# Engineering a nanobody against a Calidithermus PEGA domain protein

The target was a PEGA domain protein from Calidithermus, possibly one domain of a longer chain. The binder was a 113-residue nanobody.

Target sequence: MKRQPWFVLPVVFLLSLAGCAPTTRAPAAEPPSNPPPSFRLHVTNLCSFSVRVYLDGVARGSVTPNRSLRLEGITPGEHTLLAEGLGAGQGQRLERKWLFDQDREWTLCAR

Starting nanobody: DVQLQASGGGSVQAGGSLRLSCVASQNLGFVGYTGWYRQVPGSQRERVALIKGDKTEYAGSVEGRFTISRDNAKNSIYLQMNNLKPEDSAVYYCRARIDQSYWGQGTQVTVSS

Predicted structure:
Amino acid sequence: MKRQPWFVLPVVFLLSLAGCAPTTRAPAAEPPSNPPPSFRLHVTNLCSFSVRVYLDGVARGSVTPNRSLRLEGITPGEHTLLAEGLGAGQGQRLERKWLFDQDREWTLCAR
Amino acid sequence: DVQLQASGGGSVQAGGSLRLSCVASQNLGFVGYTGWYRQVPGSQRERVALIKGDKTEYAGSVEGRFTISRDNAKNSIYLQMNNLKPEDSAVYYCRARIDQSYWGQGTQVTVSS
Repeated sequence: MKRQPWFVLPVVFLLSLAGCAPTTRAPAAEPPSNPPPSFRLHVTNLCSFSVRVYLDGVARGSVTPNRSLRLEGITPGEHTLLAEGLGAGQGQRLERKWLFDQDREWTLCAR
Repeated sequence: DVQLQASGGGSVQAGGSLRLSCVASQNLGFVGYTGWYRQVPGSQRERVALIKGDKTEYAGSVEGRFTISRDNAKNSIYLQMNNLKPEDSAVYYCRARIDQSYWGQGTQVTVSS
């Protein structure tokens, strides 16, 4: 399944750019410097073992039992999350692909 | 992401046995609990058996006859059903509660008198 997300709001970007191309108002086409949208993931560990969390293959932190880890700066679109058990949880892992179009919560060993 | 495949259903006479299997597409080390549920058409899905941590729970109507188990190496959950009765006839669904609930597609069990 291909993620051709609505994040490709090329209509929005192209619309703002298209209006500028043919005229003498090239300077007026400069958009304001807004940061791109980003999302957060709140990971809660209800397992009895510590967990290491990866976002798109990059380790983002570890979380001990009954604690949480917040990942920030997640760009719009699909991302791959991996949870890896540590210590007593060695060998346990869970992969999840998530579309980030909003902040997300991920509770491991949920009741 | 997590997919569950249930199998092992079939037709048996009352007093017979069946073993249901549920294979997960990923490791089940992060489950909060796993279980088996059953549903007769027109009724609500009911819990049959549950594993939560090292504890098991059973519906009163199956206690002593059914045994739930789990094999982490095979990413599998099983339901051993002994001394089957016609009232055990249903579609059986496995469930894994991790961050959300993932359900198997169901396997039919039919017990004839």

The site combined strands and loops of the target. It offered hydrophobic side chains, including F49, V51, L94 and W106, the positive charges of R96 and R111, and backbone groups free to form hydrogen bonds. The starting nanobody met it mainly through its CDR1 and CDR3 loops and its first residue. Numbering runs sequentially along each chain and follows no antibody scheme.

All structures and outcomes were computed predictions, untested by experiment.

## 1. R97L

Binder R97, in CDR3, lay against target A110 and hydrogen-bonded to the backbone of R111. Against the starting design, R97L was predicted to make a better binder, and it became the running best.

Leucine contacted both target residues, binder D99 gained contact with target L94, and binder K52 no longer sat near target R111. The gain probably reflected nonpolar packing and less positive charge beside that arginine.

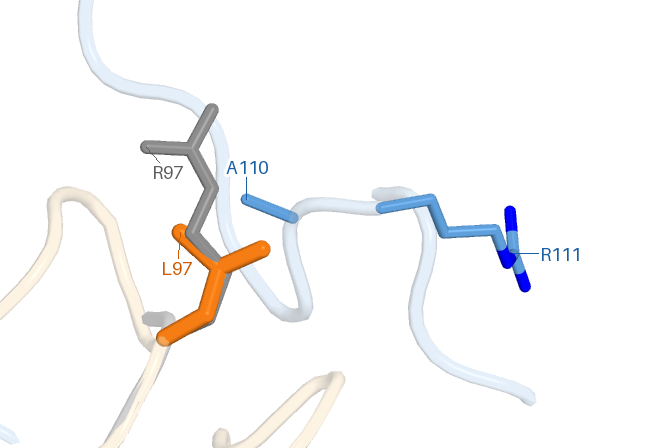
R97L beside target A110 and R111, with the old side chain gray, the new one orange and target residues blue. Each close-up shows one of several predicted models, with close polar atoms joined by dashes; some don't hold up in repeat predictions, and the text doesn't count them.

## 2. D99W

Binder D99 formed a salt bridge with target R96, hydrogen-bonded to W106, and rested against L94 and W106. The prediction suggested that D99W might render the binder far less potent than the running best.

The mutant could not be placed reliably on the target. Tryptophan cannot form the salt bridge, and its bulk may also have been hard to accommodate.

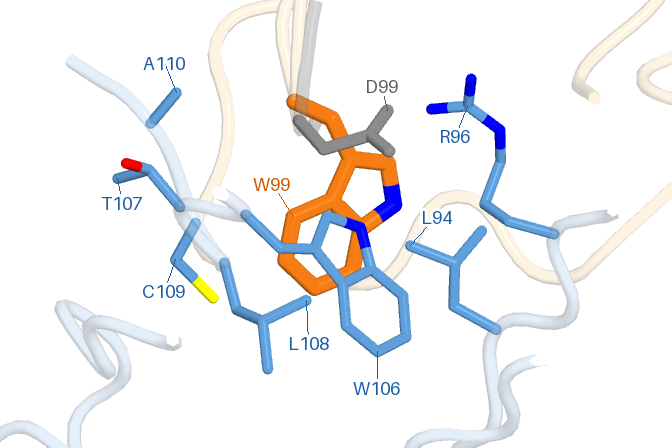
D99W laid onto the earlier pose, near target L94, R96 and W106.

## 3. F30Y and D99L

Binder F30, in CDR1, sat in a pocket that included target F49, V51, A83 and L94, while binder D99 paired with target R96. The predicted verdict on F30Y with D99L was strongly destabilizing for binding.

No dependable binding mode emerged. Either a hydroxyl in the pocket or the missing carboxylate could have been responsible.

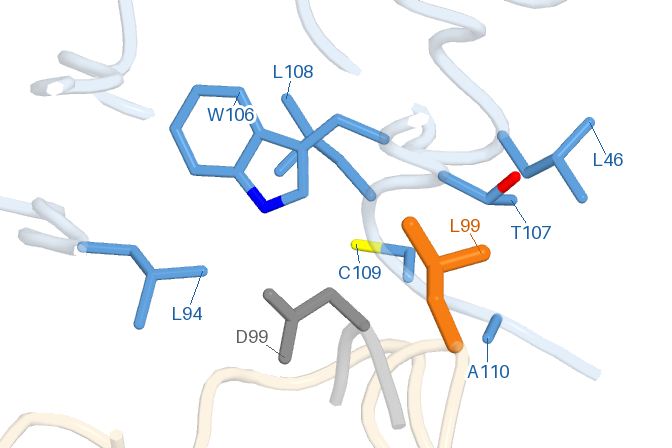
D99L superimposed on the earlier pose, near target L94, W106 and L108.

## 4. Y33D and L97T

Binder Y33 grazed target A110 and R111, and binder L97 lay against both. Compared with the running best, Y33D with L97T was predicted to leave a much poorer binder.

Both new residues kept the same neighbors, so the contacts did not explain the loss. Exchanging nonpolar surface for smaller, polar side chains may have contributed.

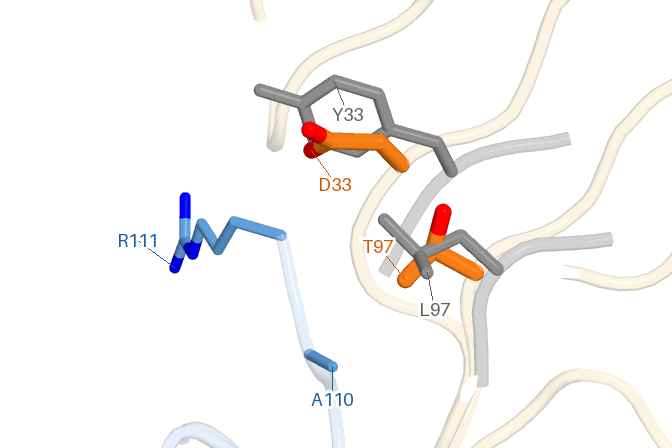
L97T and Y33D beside target A110 and R111.

## 5. F30V and D99S

Binder F30 occupied the hydrophobic pocket, and D99 bonded to target R96 and W106. Modelling suggested that F30V with D99S might make the binder far less potent than the running best.

The complex could not be modelled with confidence. Valine would fill less of the pocket and serine would forfeit the salt bridge, but their separate costs were unknown.

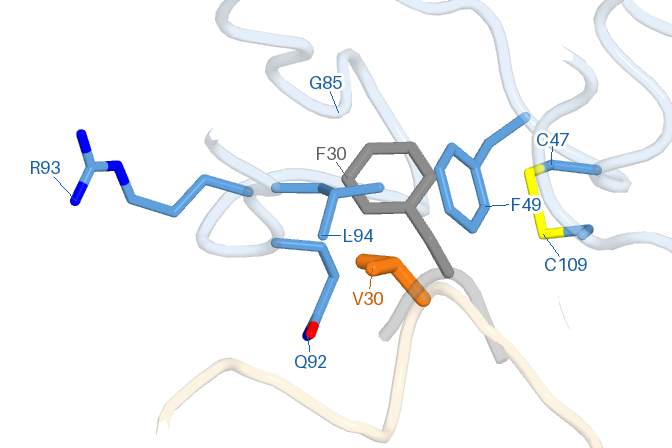
F30V laid onto the earlier pose, among target C47, F49, Q92 and L94.

## 6. Y33D

Binder Y33, with its glancing contact to target A110 and R111, was now replaced alone. The computed verdict on Y33D was destabilizing for binding.

Aspartate made no lasting contact. Binder N27 also lost its hydrogen bond to target Q92, and binder F30 its contact with target L108, suggesting that tyrosine helped position CDR1. The milder loss than in mutant 4 implied that L97T had added a cost there.

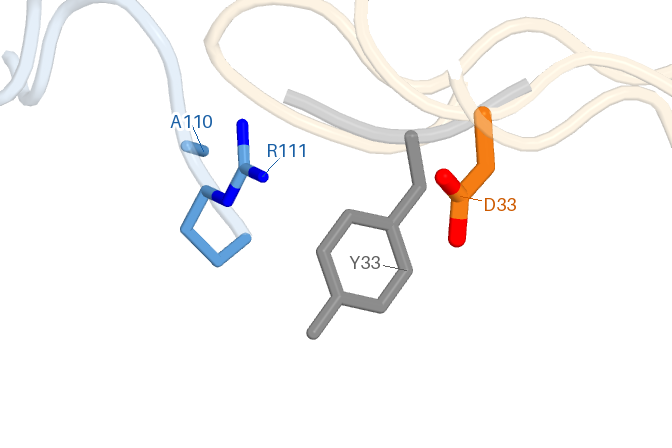
Y33D near target A110 and R111.

## 7. F30H

Besides filling the pocket, binder F30 shared a backbone hydrogen bond with target C109. Against the running best, F30H was predicted to give a far poorer binder.

The mutant had no reliable placement. Histidine is aromatic but smaller and more polar than phenylalanine, so a ring alone was apparently insufficient for this pocket.

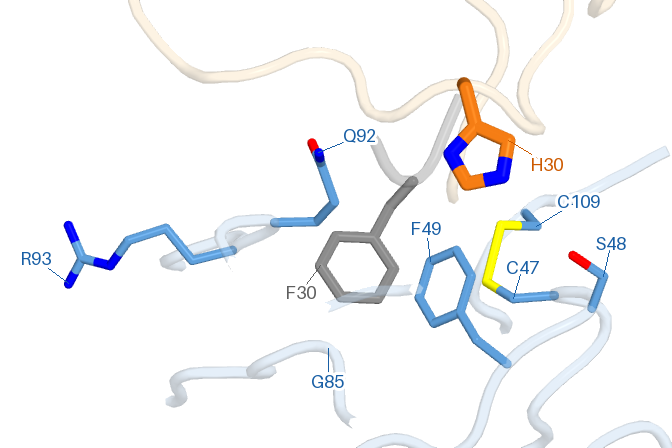
F30H superimposed on the earlier pose, among target C47, F49, Q92 and C109.

## 8. G32T

Binder G32, in CDR1, only brushed target C109 and A110. The prediction indicated that G32T might render the binder more potent, and it joined R97L in the running best.

Threonine settled against both target residues and hydrogen-bonded to the backbone of A110. Placing a small side chain where glycine had none probably outweighed the loss of the backbone bond between binder F30 and target C109.

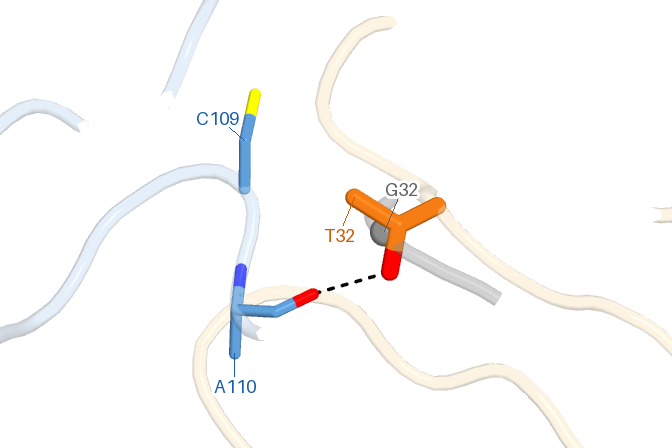
G32T beside target C109 and A110.

## 9. K55R and S101N

Neither binder K55, in CDR2, nor S101, in CDR3, touched the target consistently. The predicted verdict on K55R with S101N was neutral for binding, and the pair was not kept.

The new side chains also stayed clear of the target, which probably explained the result.

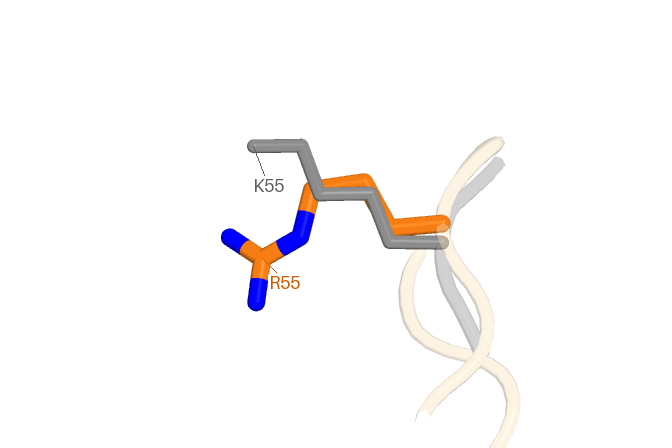
K55R, with no target residue close enough to draw.

## 10. K55R

Binder K55, which lacked a target partner, was next replaced alone. Against the running best, K55R was predicted to leave binding essentially unchanged.

Arginine preserved the charge and found no partner either. This made it unlikely that mutant 9 had concealed opposing effects.

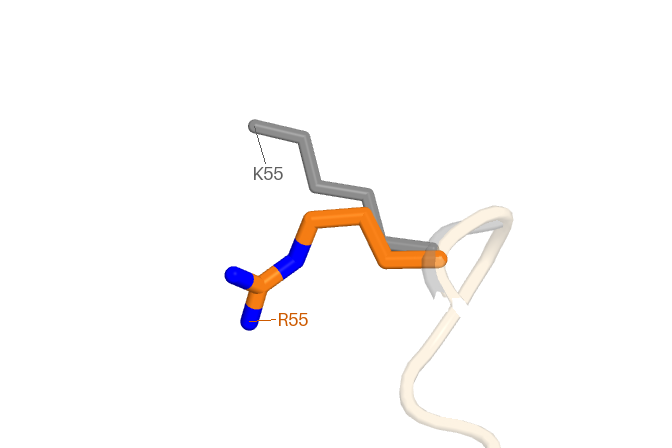
K55R alone, with no target residue in drawing range.

## 11. V31I and D54G

Binder V31, in CDR1, and D54, in CDR2, made no sustained contact with the target. Modelling suggested that V31I with D54G might leave the binder about as potent as the running best, which was retained.

Neither new residue engaged the target. The backbones of binder G29 and F30 gained hydrogen bonds to target R93 and Q92, respectively, while packing was lost between binder Q26 and target E95 and between binder T32 and target C109. These changes may have cancelled.

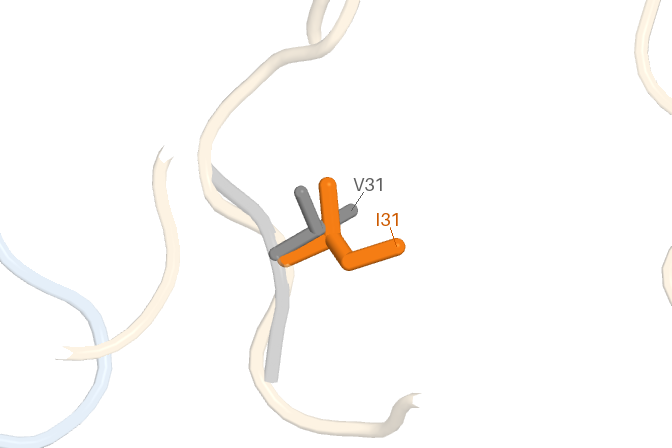
V31I, with no target residue near enough to show.

## 12. V31I

Binder V31 adjoined F30 but had no steady target partner itself. The computed verdict on V31I alone was neutral for binding, and the running best stood.

Isoleucine stayed off the target, yet the same backbone bonds appeared and binder T32 again lost contact with target C109. The larger side chain seemed to adjust the loop without net benefit.

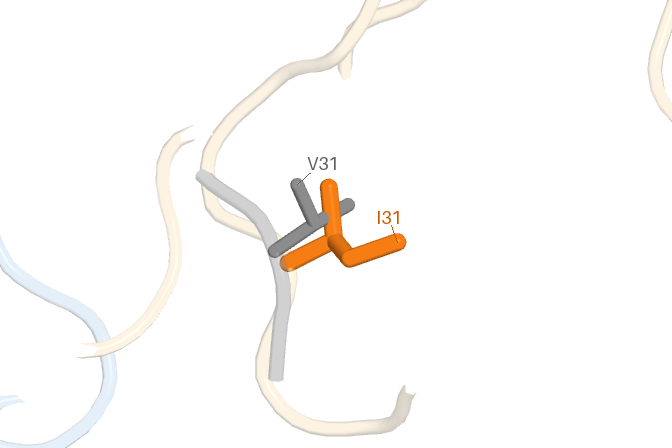
V31I alone, with no target residue close enough to draw.

## 13. G53S

Binder G53, in CDR2, had no persistent contact with the target. Relative to the running best, G53S was predicted to give an equivalent binder, and it was not adopted.

Serine added no contact, consistent with this part of CDR2 lying outside the interface.

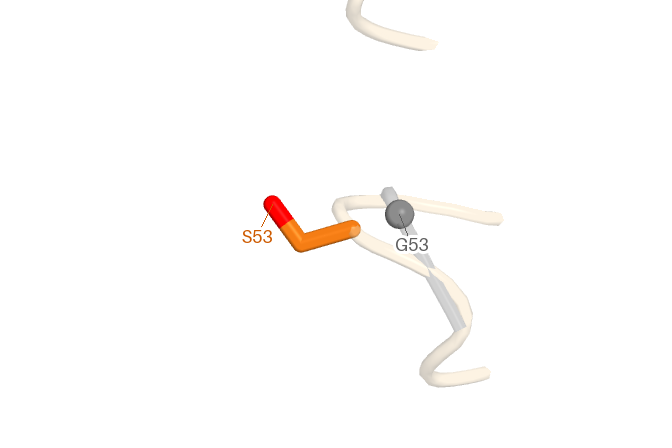
G53S, with no target residue in drawing range.

## 14. V31I and I98V

Binder V31 lay off the target, whereas I98, in CDR3, touched target L94 and shared backbone hydrogen bonds with C109 and A110. The prediction suggested that V31I with I98V might render the binder more potent, and both entered the running best.

Binder V98 kept the contact with target L94 and the bond to A110, but lost the bond to C109. CDR1 contacts shifted as in mutant 12. Because V31I alone had been neutral, the gain pointed to I98V, by itself or in combination. The contacts did not explain it, although the shorter side chain may have fitted more easily.

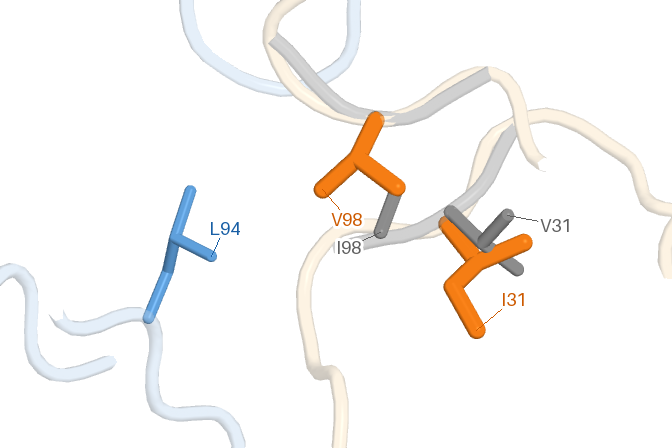
I98V and V31I, shown with target L94.

## 15. F30W

Binder F30 now lay among target residues including C47, F49, V51, G85 and L94, with its backbone bonded to Q92. The predicted verdict on F30W was strongly destabilizing for binding.

Tryptophan stayed in the pocket and reached target L108, but lost C47, G85 and the bond to Q92. Binder G29 switched its hydrogen bond from target R93 to Q92, and binder D1 lost its packing against target R96. The larger ring probably distorted the fit despite making extensive contact.

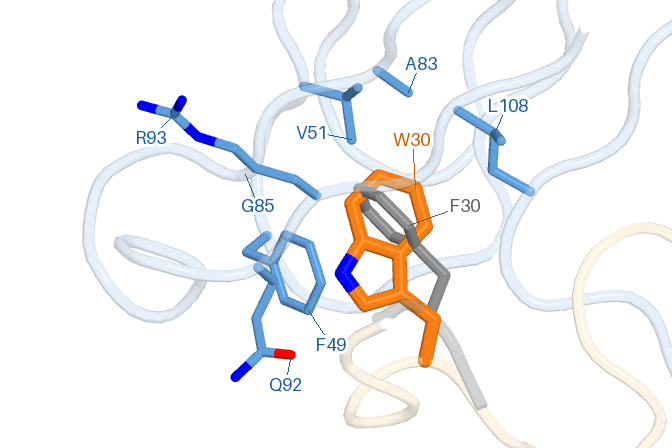
F30W among target F49, V51, A83, G85 and L108.

## 16. Q26N and F30R

Binder Q26, in CDR1, hydrogen-bonded to the backbone of target E95, while binder F30 filled the pocket. Against the running best, Q26N with F30R was predicted to leave a far poorer binder.

No trustworthy arrangement emerged. Burying arginine among nonpolar groups was probably costly, and the shorter asparagine might not have reached the target backbone, but neither effect was isolated.

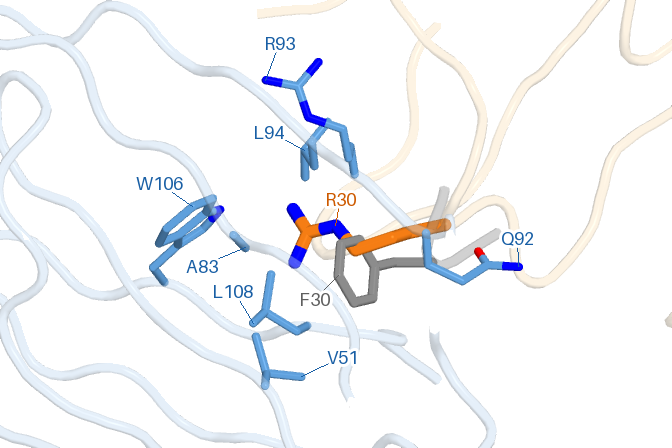
F30R laid onto the earlier pose, near target V51, A83, L94 and W106.

## 17. Q26S

Here binder Q26, with its bond to the backbone of target E95, was replaced alone. Modelling indicated that Q26S might make the binder much less potent than the running best.

Serine made no stable contact, probably because it was too short. Binder G29 lost its bond to target R93, binder F30 lost contact with target G85, and binder D1 traded its bond to target K97 for one to E95. Glutamine therefore appeared to help align the surrounding interface.

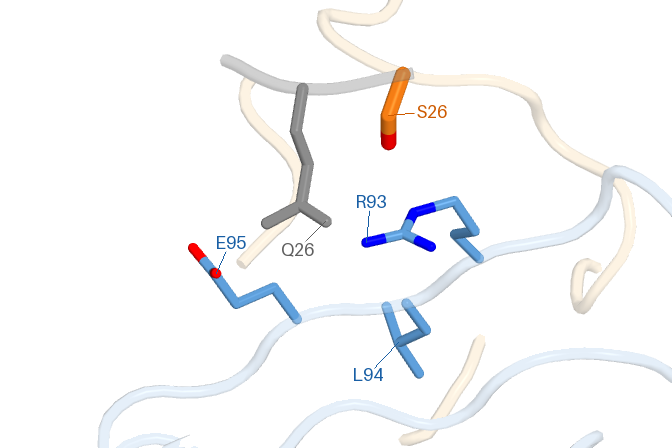
Q26S near target R93, L94 and E95.

## 18. N27T and Y102W

Binder N27 now only skimmed target R93, and binder Y102 hydrogen-bonded to target R96. The computed verdict on N27T with Y102W was destabilizing for binding.

Threonine gained hydrogen bonds to target Q92 and the backbone of R93, while tryptophan lay against R96 without bonding to it. Losing the tyrosine hydroxyl may have outweighed the new bonds, but either replacement could have caused the decline.

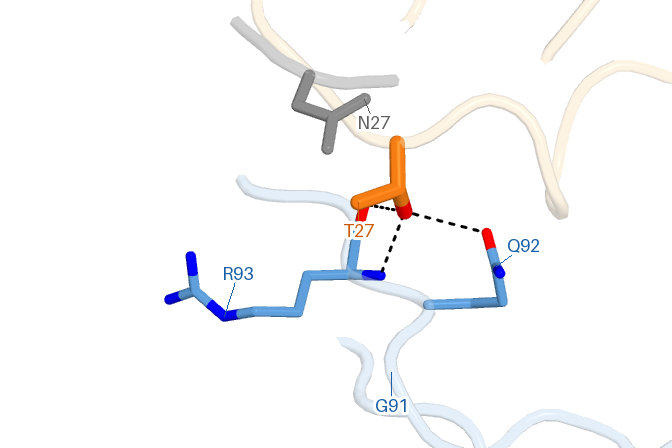
N27T beside target G91, Q92 and R93.

## 19. Q26Y and F30Y

Binder Q26 reached the backbone of target E95, and binder F30 sat between target F49, L94 and their neighbors. Against the running best, Q26Y with F30Y was predicted to give a much poorer binder.

Its position on the target was uncertain. Losing the glutamine amide and adding a hydroxyl to the pocket were both plausible causes, and neither replacement was tested alone.

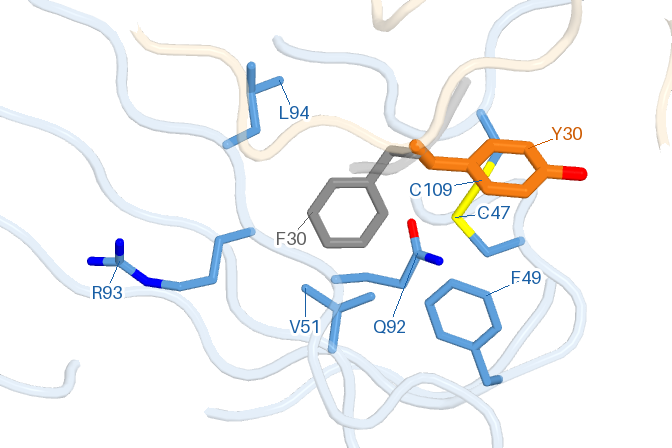
F30Y superimposed on the earlier pose, among target C47, F49, V51 and L94.

## The final design and the target's preferences

The overall best was mutant 14, carrying V31I, G32T, R97L and I98V. It was predicted to bind far better than the starting nanobody, with a confidently modelled interface.

Final sequence: DVQLQASGGGSVQAGGSLRLSCVASQNLGFITYTGWYRQVPGSQRERVALIKGDKTEYAGSVEGRFTISRDNAKNSIYLQMNNLKPEDSAVYYCRALVDQSYWGQGTQVTVSS

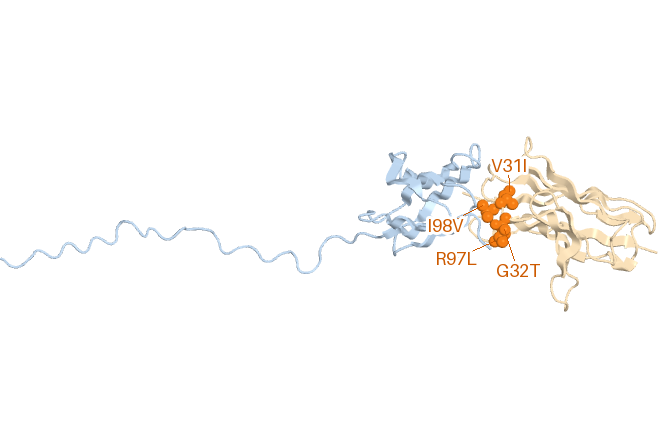
The final complex, with the target pale blue, the binder pale orange and side chains that differ from the start as orange spheres.

The predictions favored a hydrophobic anchor supported by polar bonds. Phenylalanine at binder position 30 suited the pocket around target F49, V51, A83 and L94, where histidine and tryptophan each fared far worse. Position 26 favored glutamine, long enough to reach the backbone of target E95. Binder D1 and D99 formed salt bridges with target R96, and binder Y102 added a hydrogen bond. Every mutant lacking D99 fared far worse, although only tryptophan was tested there alone.

Around target A110 and R111, the predictions favored modest side chains on the binder: threonine at 32 to pack and hydrogen-bond, nonpolar leucine at 97, and valine at 98, at least alongside I31. The replacements tried at binder positions 53, 54, 55 and 101 made little difference. The predictions argued against changing the size or polarity of F30, shortening Q26, giving up the carboxylate of D99, or putting aspartate in place of Y33.